# Side-chain replacements in a nanobody against a PIN domain protein

The target was a PIN domain protein: MWLLDTNVLIECNKLETRPFKKSLTFTTILSLIEFPIASKYDEISVIYPSTIHYEQSFKNAVLLREKGNPLPTIDILIGTITVEKNLILVSNDIHFKSLQKIEPRLKIINSNVYIKNIQEL

The starting nanobody, numbered sequentially along its chain, was: EVQLVESGGGLVQPGGSLTLSCAASGFAVGSYLMAWYRQAPGKKRELVAYITPDGDTNYMDSVKGRFTISRDNAKNSVYLQMNSLRAEDTAVYYCAKIAFVLQNEDYLVRAYWGQGTLVTVSS

A model of the two together, with the target as the first chain:
Amino acid sequence: MWLLDTNVLIECNKLETRPFKKSLTFTTILSLIEFPIASKYDEISVIYPSTIHYEQSFKNAVLLREKGNPLPTIDILIGTITVEKNLILVSNDIHFKSLQKIEPRLKIINSNVYIKNIQEL
Amino acid sequence: EVQLVESGGGLVQPGGSLTLSCAASGFAVGSYLMAWYRQAPGKKRELVAYITPDGDTNYMDSVKGRFTISRDNAKNSVYLQMNSLRAEDTAVYYCAKIAFVLQNEDYLVRAYWGQGTLVTVSS
């Protein structure tokens, strides 16, 4: 099951195939705030961060700074939610590799792999 | 070893009902995305219904309201209740475990199939 970041939502919105599946395709409310047009897709489940996501994101932010690899708050939060929900993050942003180094459970694929996976379902 | 064994297929008249069963071994059905697919003669295999580990269910449009996917974790089994059957539902039905497999640094969808069970809807 997949969690799409904002840029992947924008990319998929350009497609006529609607590459989303109910209960399998997720995003965060943060990404919908950045790209509200995606709210039209009933197939996409929206995750709202909880207290545990903010607490774990703070811990991750500390580890990232200790490694010299600080990330924006939104990216840390998206990556933290992905791990907690046991999802696969769909993102083309290479900066998530820094988060993977401190959190090896973070699974990431590019948008082209996601689209292929959805089509093969 | 992952095994999926479908049963319950047969010949039924239009408007009739069937219950398909899928007995799984080598994994817990409650921990994976489980699905029913079907393949009619000369057509591609198509996703009919799926159930997530959390118990959320979804259906292809043509079977909504007629088919119900369910799961029994104690029996390690998945079911497809098919009601109001139509000739167009004639197909081999497959139970599938859907997994994400790391291959060449990508997580790809991989389905593990059973042998299938034939459903024929005919007058």

All structures and binding effects here were computed rather than measured, and may be mistaken.

Variant 1. The starting design served as the first reference. The replacement was P to L at position 53, in CDR2, where proline lay against target M1. Predicted binding was essentially unchanged, and proline stayed. Leucine made no lasting target contact, suggesting that the proline contact contributed little.

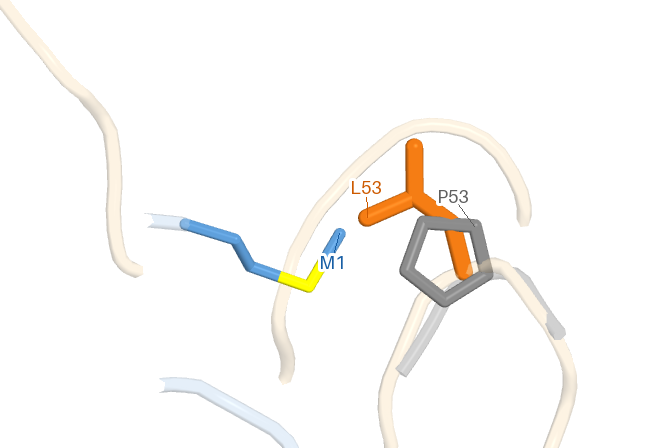
P to L at position 53 with target M1, showing the old side chain in gray, the new one in orange and target residues in blue. Here and below, any dashes link polar atoms that lie close in one sampled model; the description keeps to bonds found in a majority of the models.

Variant 2. Y to W at position 50 altered a CDR2 residue that hydrogen-bonded to the backbone of target K22 and rested on target L24. Computed binding went down. Tryptophan kept both interactions and also reached target K21, so the contacts alone did not explain the loss.

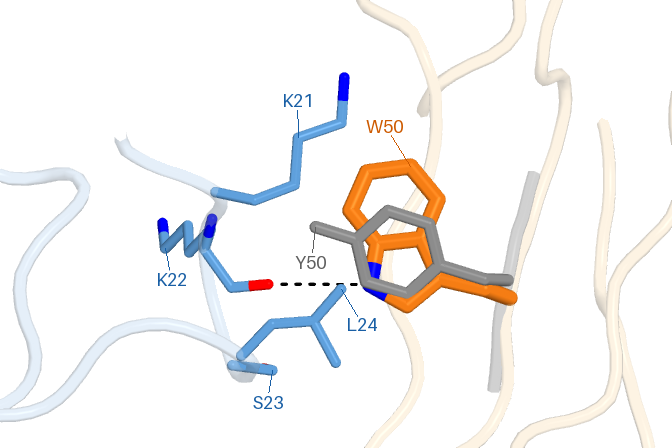
Y to W at position 50, with target K21, K22, S23 and L24.

Variant 3. Y to Q at position 50 came with F to Y at position 100, in CDR3. The old tyrosine had touched target K22 and L24, and the phenylalanine target W2 and I88. The pair was predicted to impair binding severely. No reliable bound structure emerged, and neither replacement could be blamed separately.

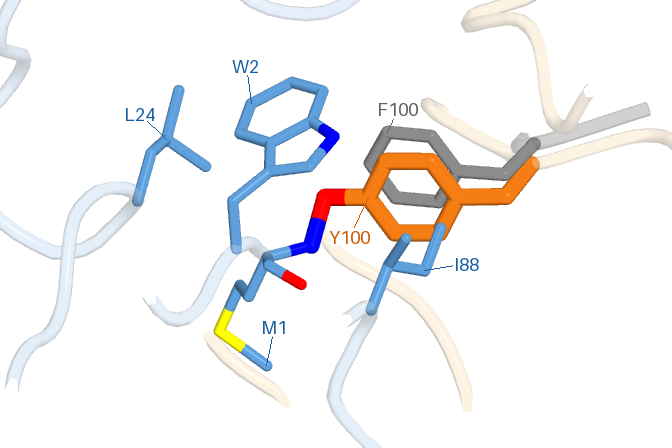
F to Y at position 100, with target M1, W2, L24 and I88.

Variant 4. N to P at position 58, in CDR2, was combined with F to S at position 100. Asparagine had rested against target K22, and phenylalanine against target W2 and I88. Computed binding went up, and this became the reference. Proline kept the K22 contact, serine only grazed I88, and binder D56 gained a hydrogen bond to target S23. Proline restricts the backbone and may have steadied CDR2, but the effects of the two replacements were not separated.

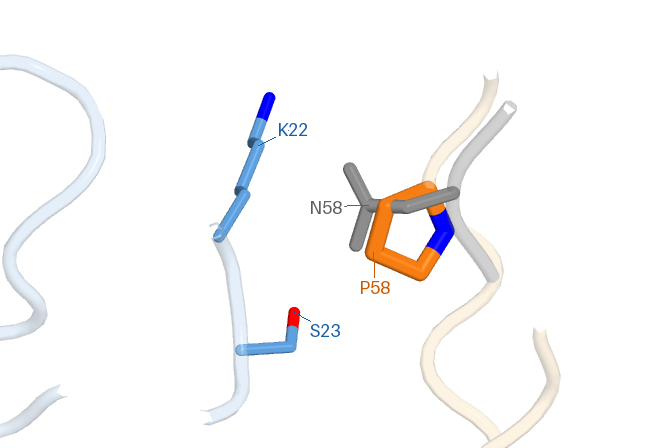
N to P at position 58, with target K22 and S23.

Variant 5. The replacement was Y to R at position 107, in CDR3. Tyrosine lay against target I88, K107 and I109, while its backbone hydrogen-bonded to target N117. Predicted binding was reduced. Arginine retained those contacts but brought a positive charge near target K107, making repulsion a likely cost, along with the loss of a ring suited to the isoleucines.

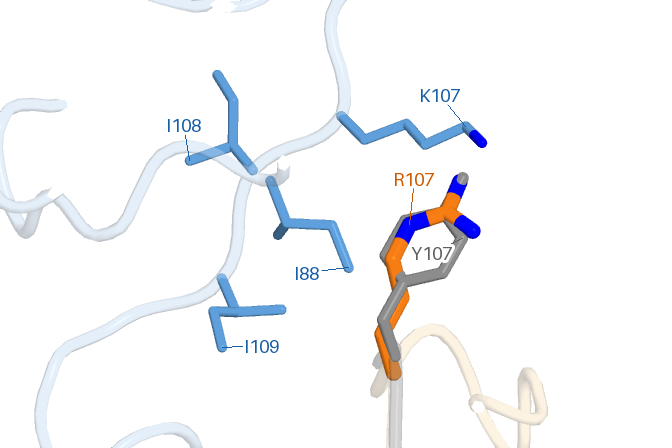
Y to R at position 107, with target I88, K107, I108 and I109.

Variant 6. CDR2 received Y to D at position 50 and D to F at position 54. Tyrosine had engaged target K22 and L24, whereas the old aspartate only brushed target M1. The combination was computed to be strongly unfavorable. The binder could not be placed reliably on the target. A charge beside nonpolar L24 was a plausible cause, though position 54 may also have mattered.

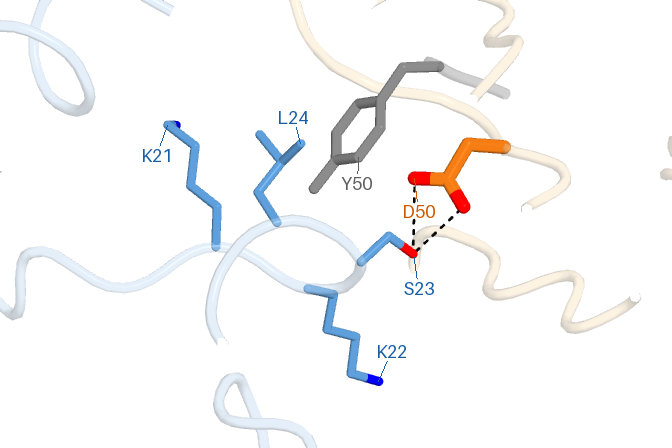
Y to D at position 50, with target K21, K22, S23 and L24.

Variant 7. L to V at position 33 shortened a CDR1 side chain that touched target L24. Computed binding held about level, and the reference kept leucine. Valine still reached L24, so either aliphatic residue appeared adequate.

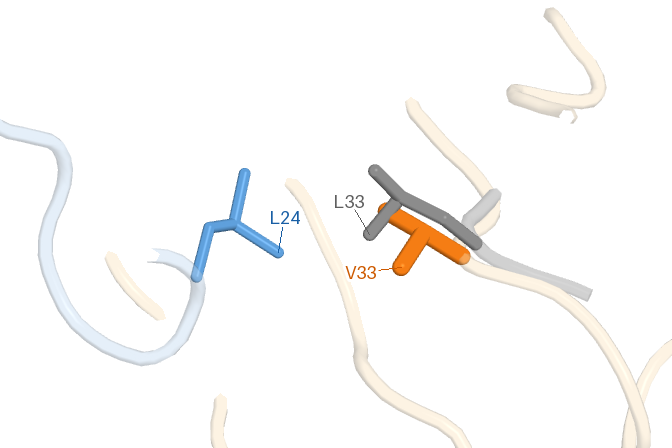
L to V at position 33, with target L24.

Variant 8. A to I at position 111 enlarged a CDR3 residue with no persistent target contact. The replacement was predicted to improve binding and was carried forward. Isoleucine made only glancing contact with target E120, too little to explain the gain. Its branched side chain may have helped support the loop.

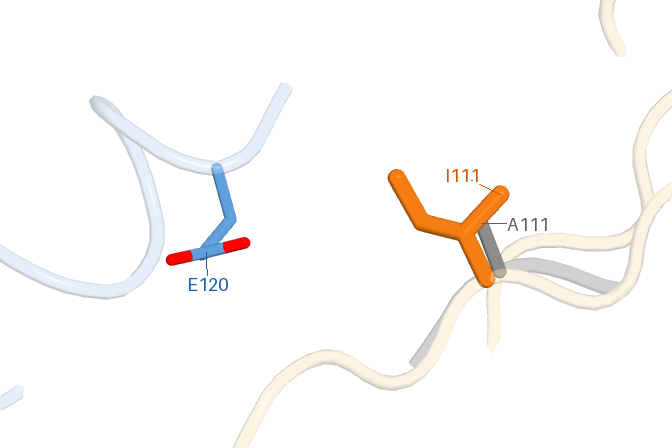
A to I at position 111, with target E120.

Variant 9. Y to L at position 50 exchanged the tyrosine that contacted target L24 and the target K22 backbone for an aliphatic residue. Computed binding fell. Leucine still touched L24, and binder L33 picked up target M1, but the hydrogen bond to K22 was gone. Nonpolar contact alone seemed insufficient here.

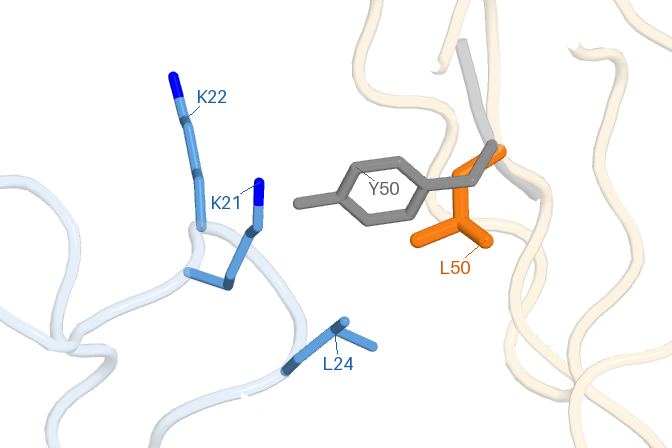
Y to L at position 50, with target K21, K22 and L24.

Variant 10. The replacement was S to I at position 100, where serine had just skimmed target I88. It was computed to be favorable and entered the reference. Isoleucine settled against target M1 and I88, and binder V109 gained contact with target E120. A larger, nonpolar side chain probably covered the methionine and isoleucine better than small, polar serine could.

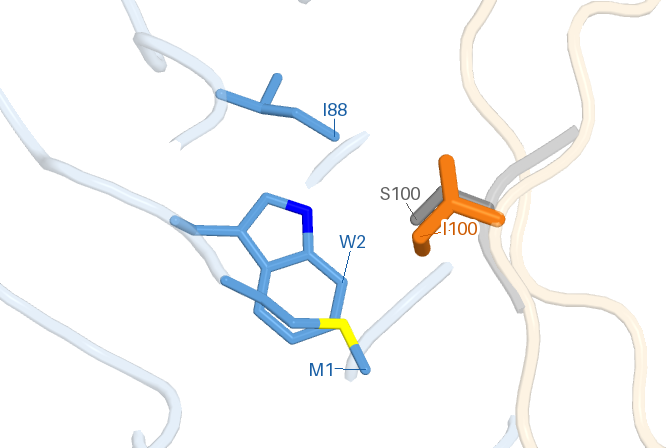
S to I at position 100, with target M1, W2 and I88.

Variant 11. Y to F at position 50 accompanied D to H at position 56, also in CDR2. Tyrosine had touched target K22 and L24 and hydrogen-bonded to the K22 backbone, while aspartate had hydrogen-bonded to target S23. Predicted binding was reduced. Both bonds disappeared: phenylalanine kept only L24, histidine scarcely reached S23, and binder P58 lost K22. Phenylalanine lacks tyrosine's hydroxyl, which likely explained one missing bond, but the overall cost could not be divided between the replacements.

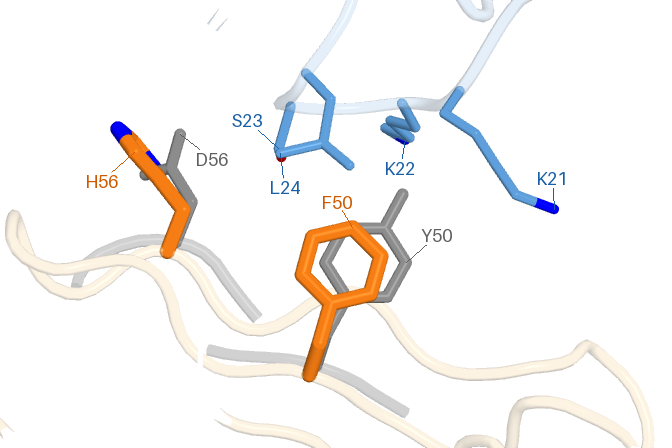
Y to F at position 50 and D to H at position 56, with target K21, K22, S23 and L24.

Variant 12. P to D at position 58 was paired with E to G at position 105, in CDR3. Proline had lain against target K22 and S23, and glutamate had no stable target partner. Computed binding hardly moved, so neither was adopted. Aspartate touched K22, glycine made no lasting contact, and binder D56 lost its hydrogen bond to S23. That bond may have been dispensable, or a negative charge near K22 may have offset its loss.

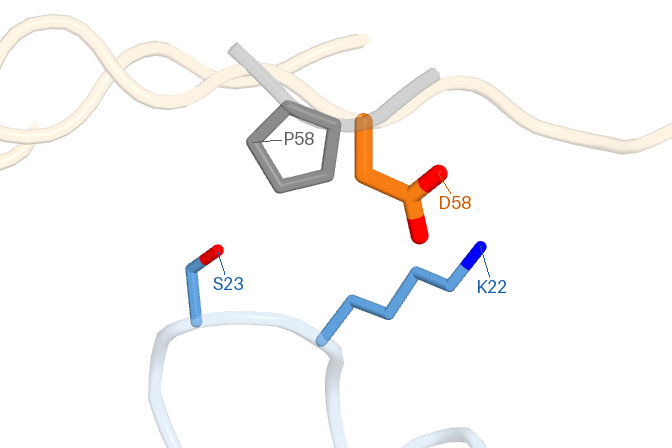
P to D at position 58, with target K22 and S23.

Variant 13. V to H at position 109 changed a CDR3 residue that sat against target W2, N117 and E120 and hydrogen-bonded through its backbone to N117. Computed binding went down sharply. Histidine kept W2 and N117, traded E120 for target L121, and added a hydrogen bond to the N117 backbone. Elsewhere, binder Y107 gained target W2 and binder P58 lost target S23. These shifts did not readily explain so large a drop. Possibly a bulkier, polar ring was costly to bury where valine had fitted.

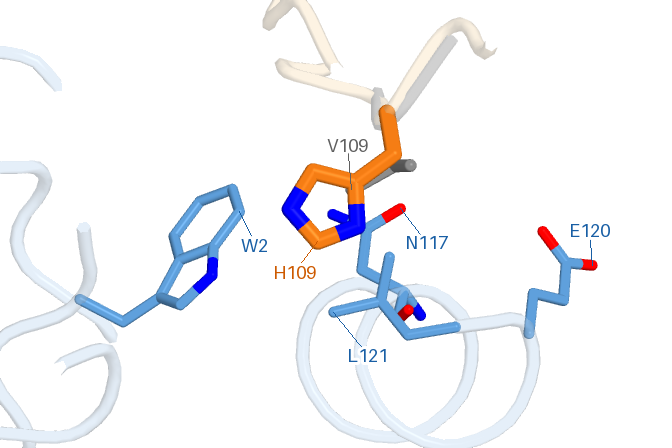
V to H at position 109, with target W2, N117, E120 and L121.

Variant 14. P to E at position 58 came with Y to Q at position 107. Proline had contacted target K22 and S23, and tyrosine target I88, K107, I109 and N117. Together they were predicted to impair binding greatly. Glutamate kept proline's partners and hydrogen-bonded to S23. Glutamine kept I109 and the backbone bond to N117 and hydrogen-bonded to target W2, but left I88 and K107. Binder L102 reached target K107 and binder E105 formed a salt bridge with target K97, while binder D56 and D106 lost target S23 and V113, respectively. The new polar contacts may have been poor compensation for lost aromatic packing, although neither replacement was tested alone.

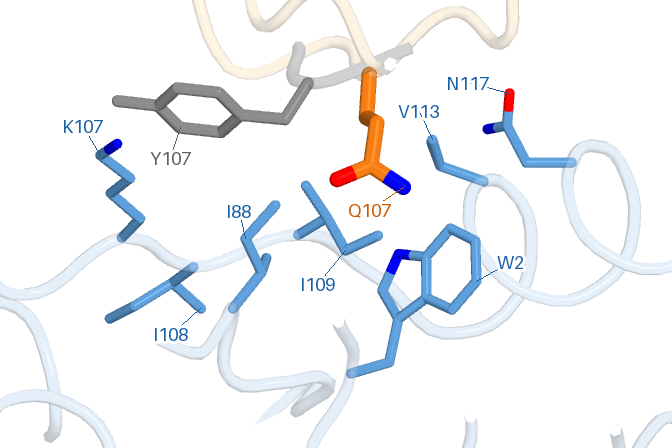
Y to Q at position 107, with target W2, I88, K107, I108, I109, V113 and N117.

Variant 15. R to H at position 110 altered a CDR3 residue without a consistent target contact. Predicted binding stayed about the same, and arginine remained. Histidine found no regular partner either, as expected for a side chain outside the interface.

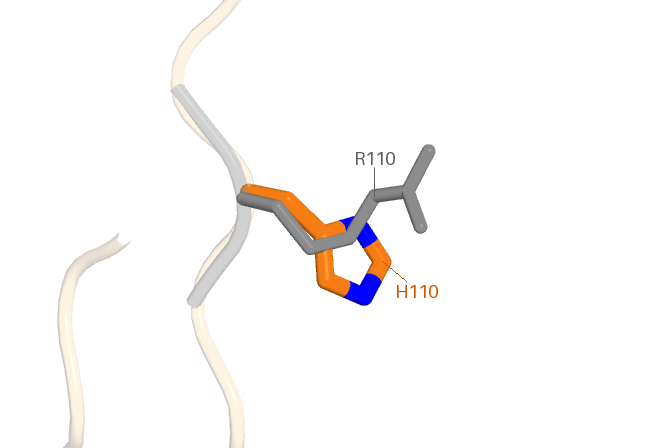
R to H at position 110, with no target residue near enough to be drawn.

The best design was variant 10, with predicted binding far above the start and a confidently modelled interface. It carried N to P at position 58, F to I at position 100 (by way of serine) and A to I at position 111.

Its sequence was: EVQLVESGGGLVQPGGSLTLSCAASGFAVGSYLMAWYRQAPGKKRELVAYITPDGDTPYMDSVKGRFTISRDNAKNSVYLQMNSLRAEDTAVYYCAKIAIVLQNEDYLVRIYWGQGTLVTVSS

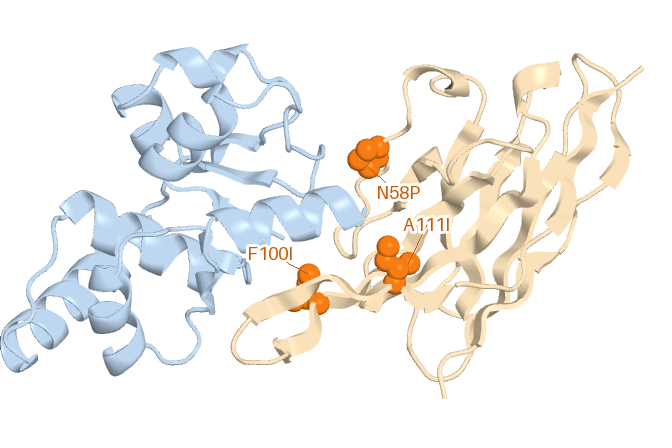
The final complex, with the target in pale blue, the binder in pale orange and side chains that differ from the start as orange spheres.

In CDR2, the predictions favored binder Y50, whose ring and hydroxyl suited target L24 and the target K22 backbone. Every variant that replaced it fared worse, including those with tryptophan or leucine alone. Binder D56 and P58 completed the contact with target K22 and S23, though proline did not appear essential.

In CDR3, the predictions favored nonpolar I100 against target M1 and I88, aromatic Y107 across target I88, K107 and I109, and compact V109 beside target W2, with the last two anchored through their backbones to target N117. They also preferred isoleucine to alanine at position 111, while binder positions 33, 53 and 110 tolerated the replacements tried. They argued against placing a positive charge beside target K107, and against trading well-fitted aromatic or aliphatic side chains at positions 107 and 109 for polar ones, even when new hydrogen bonds appeared.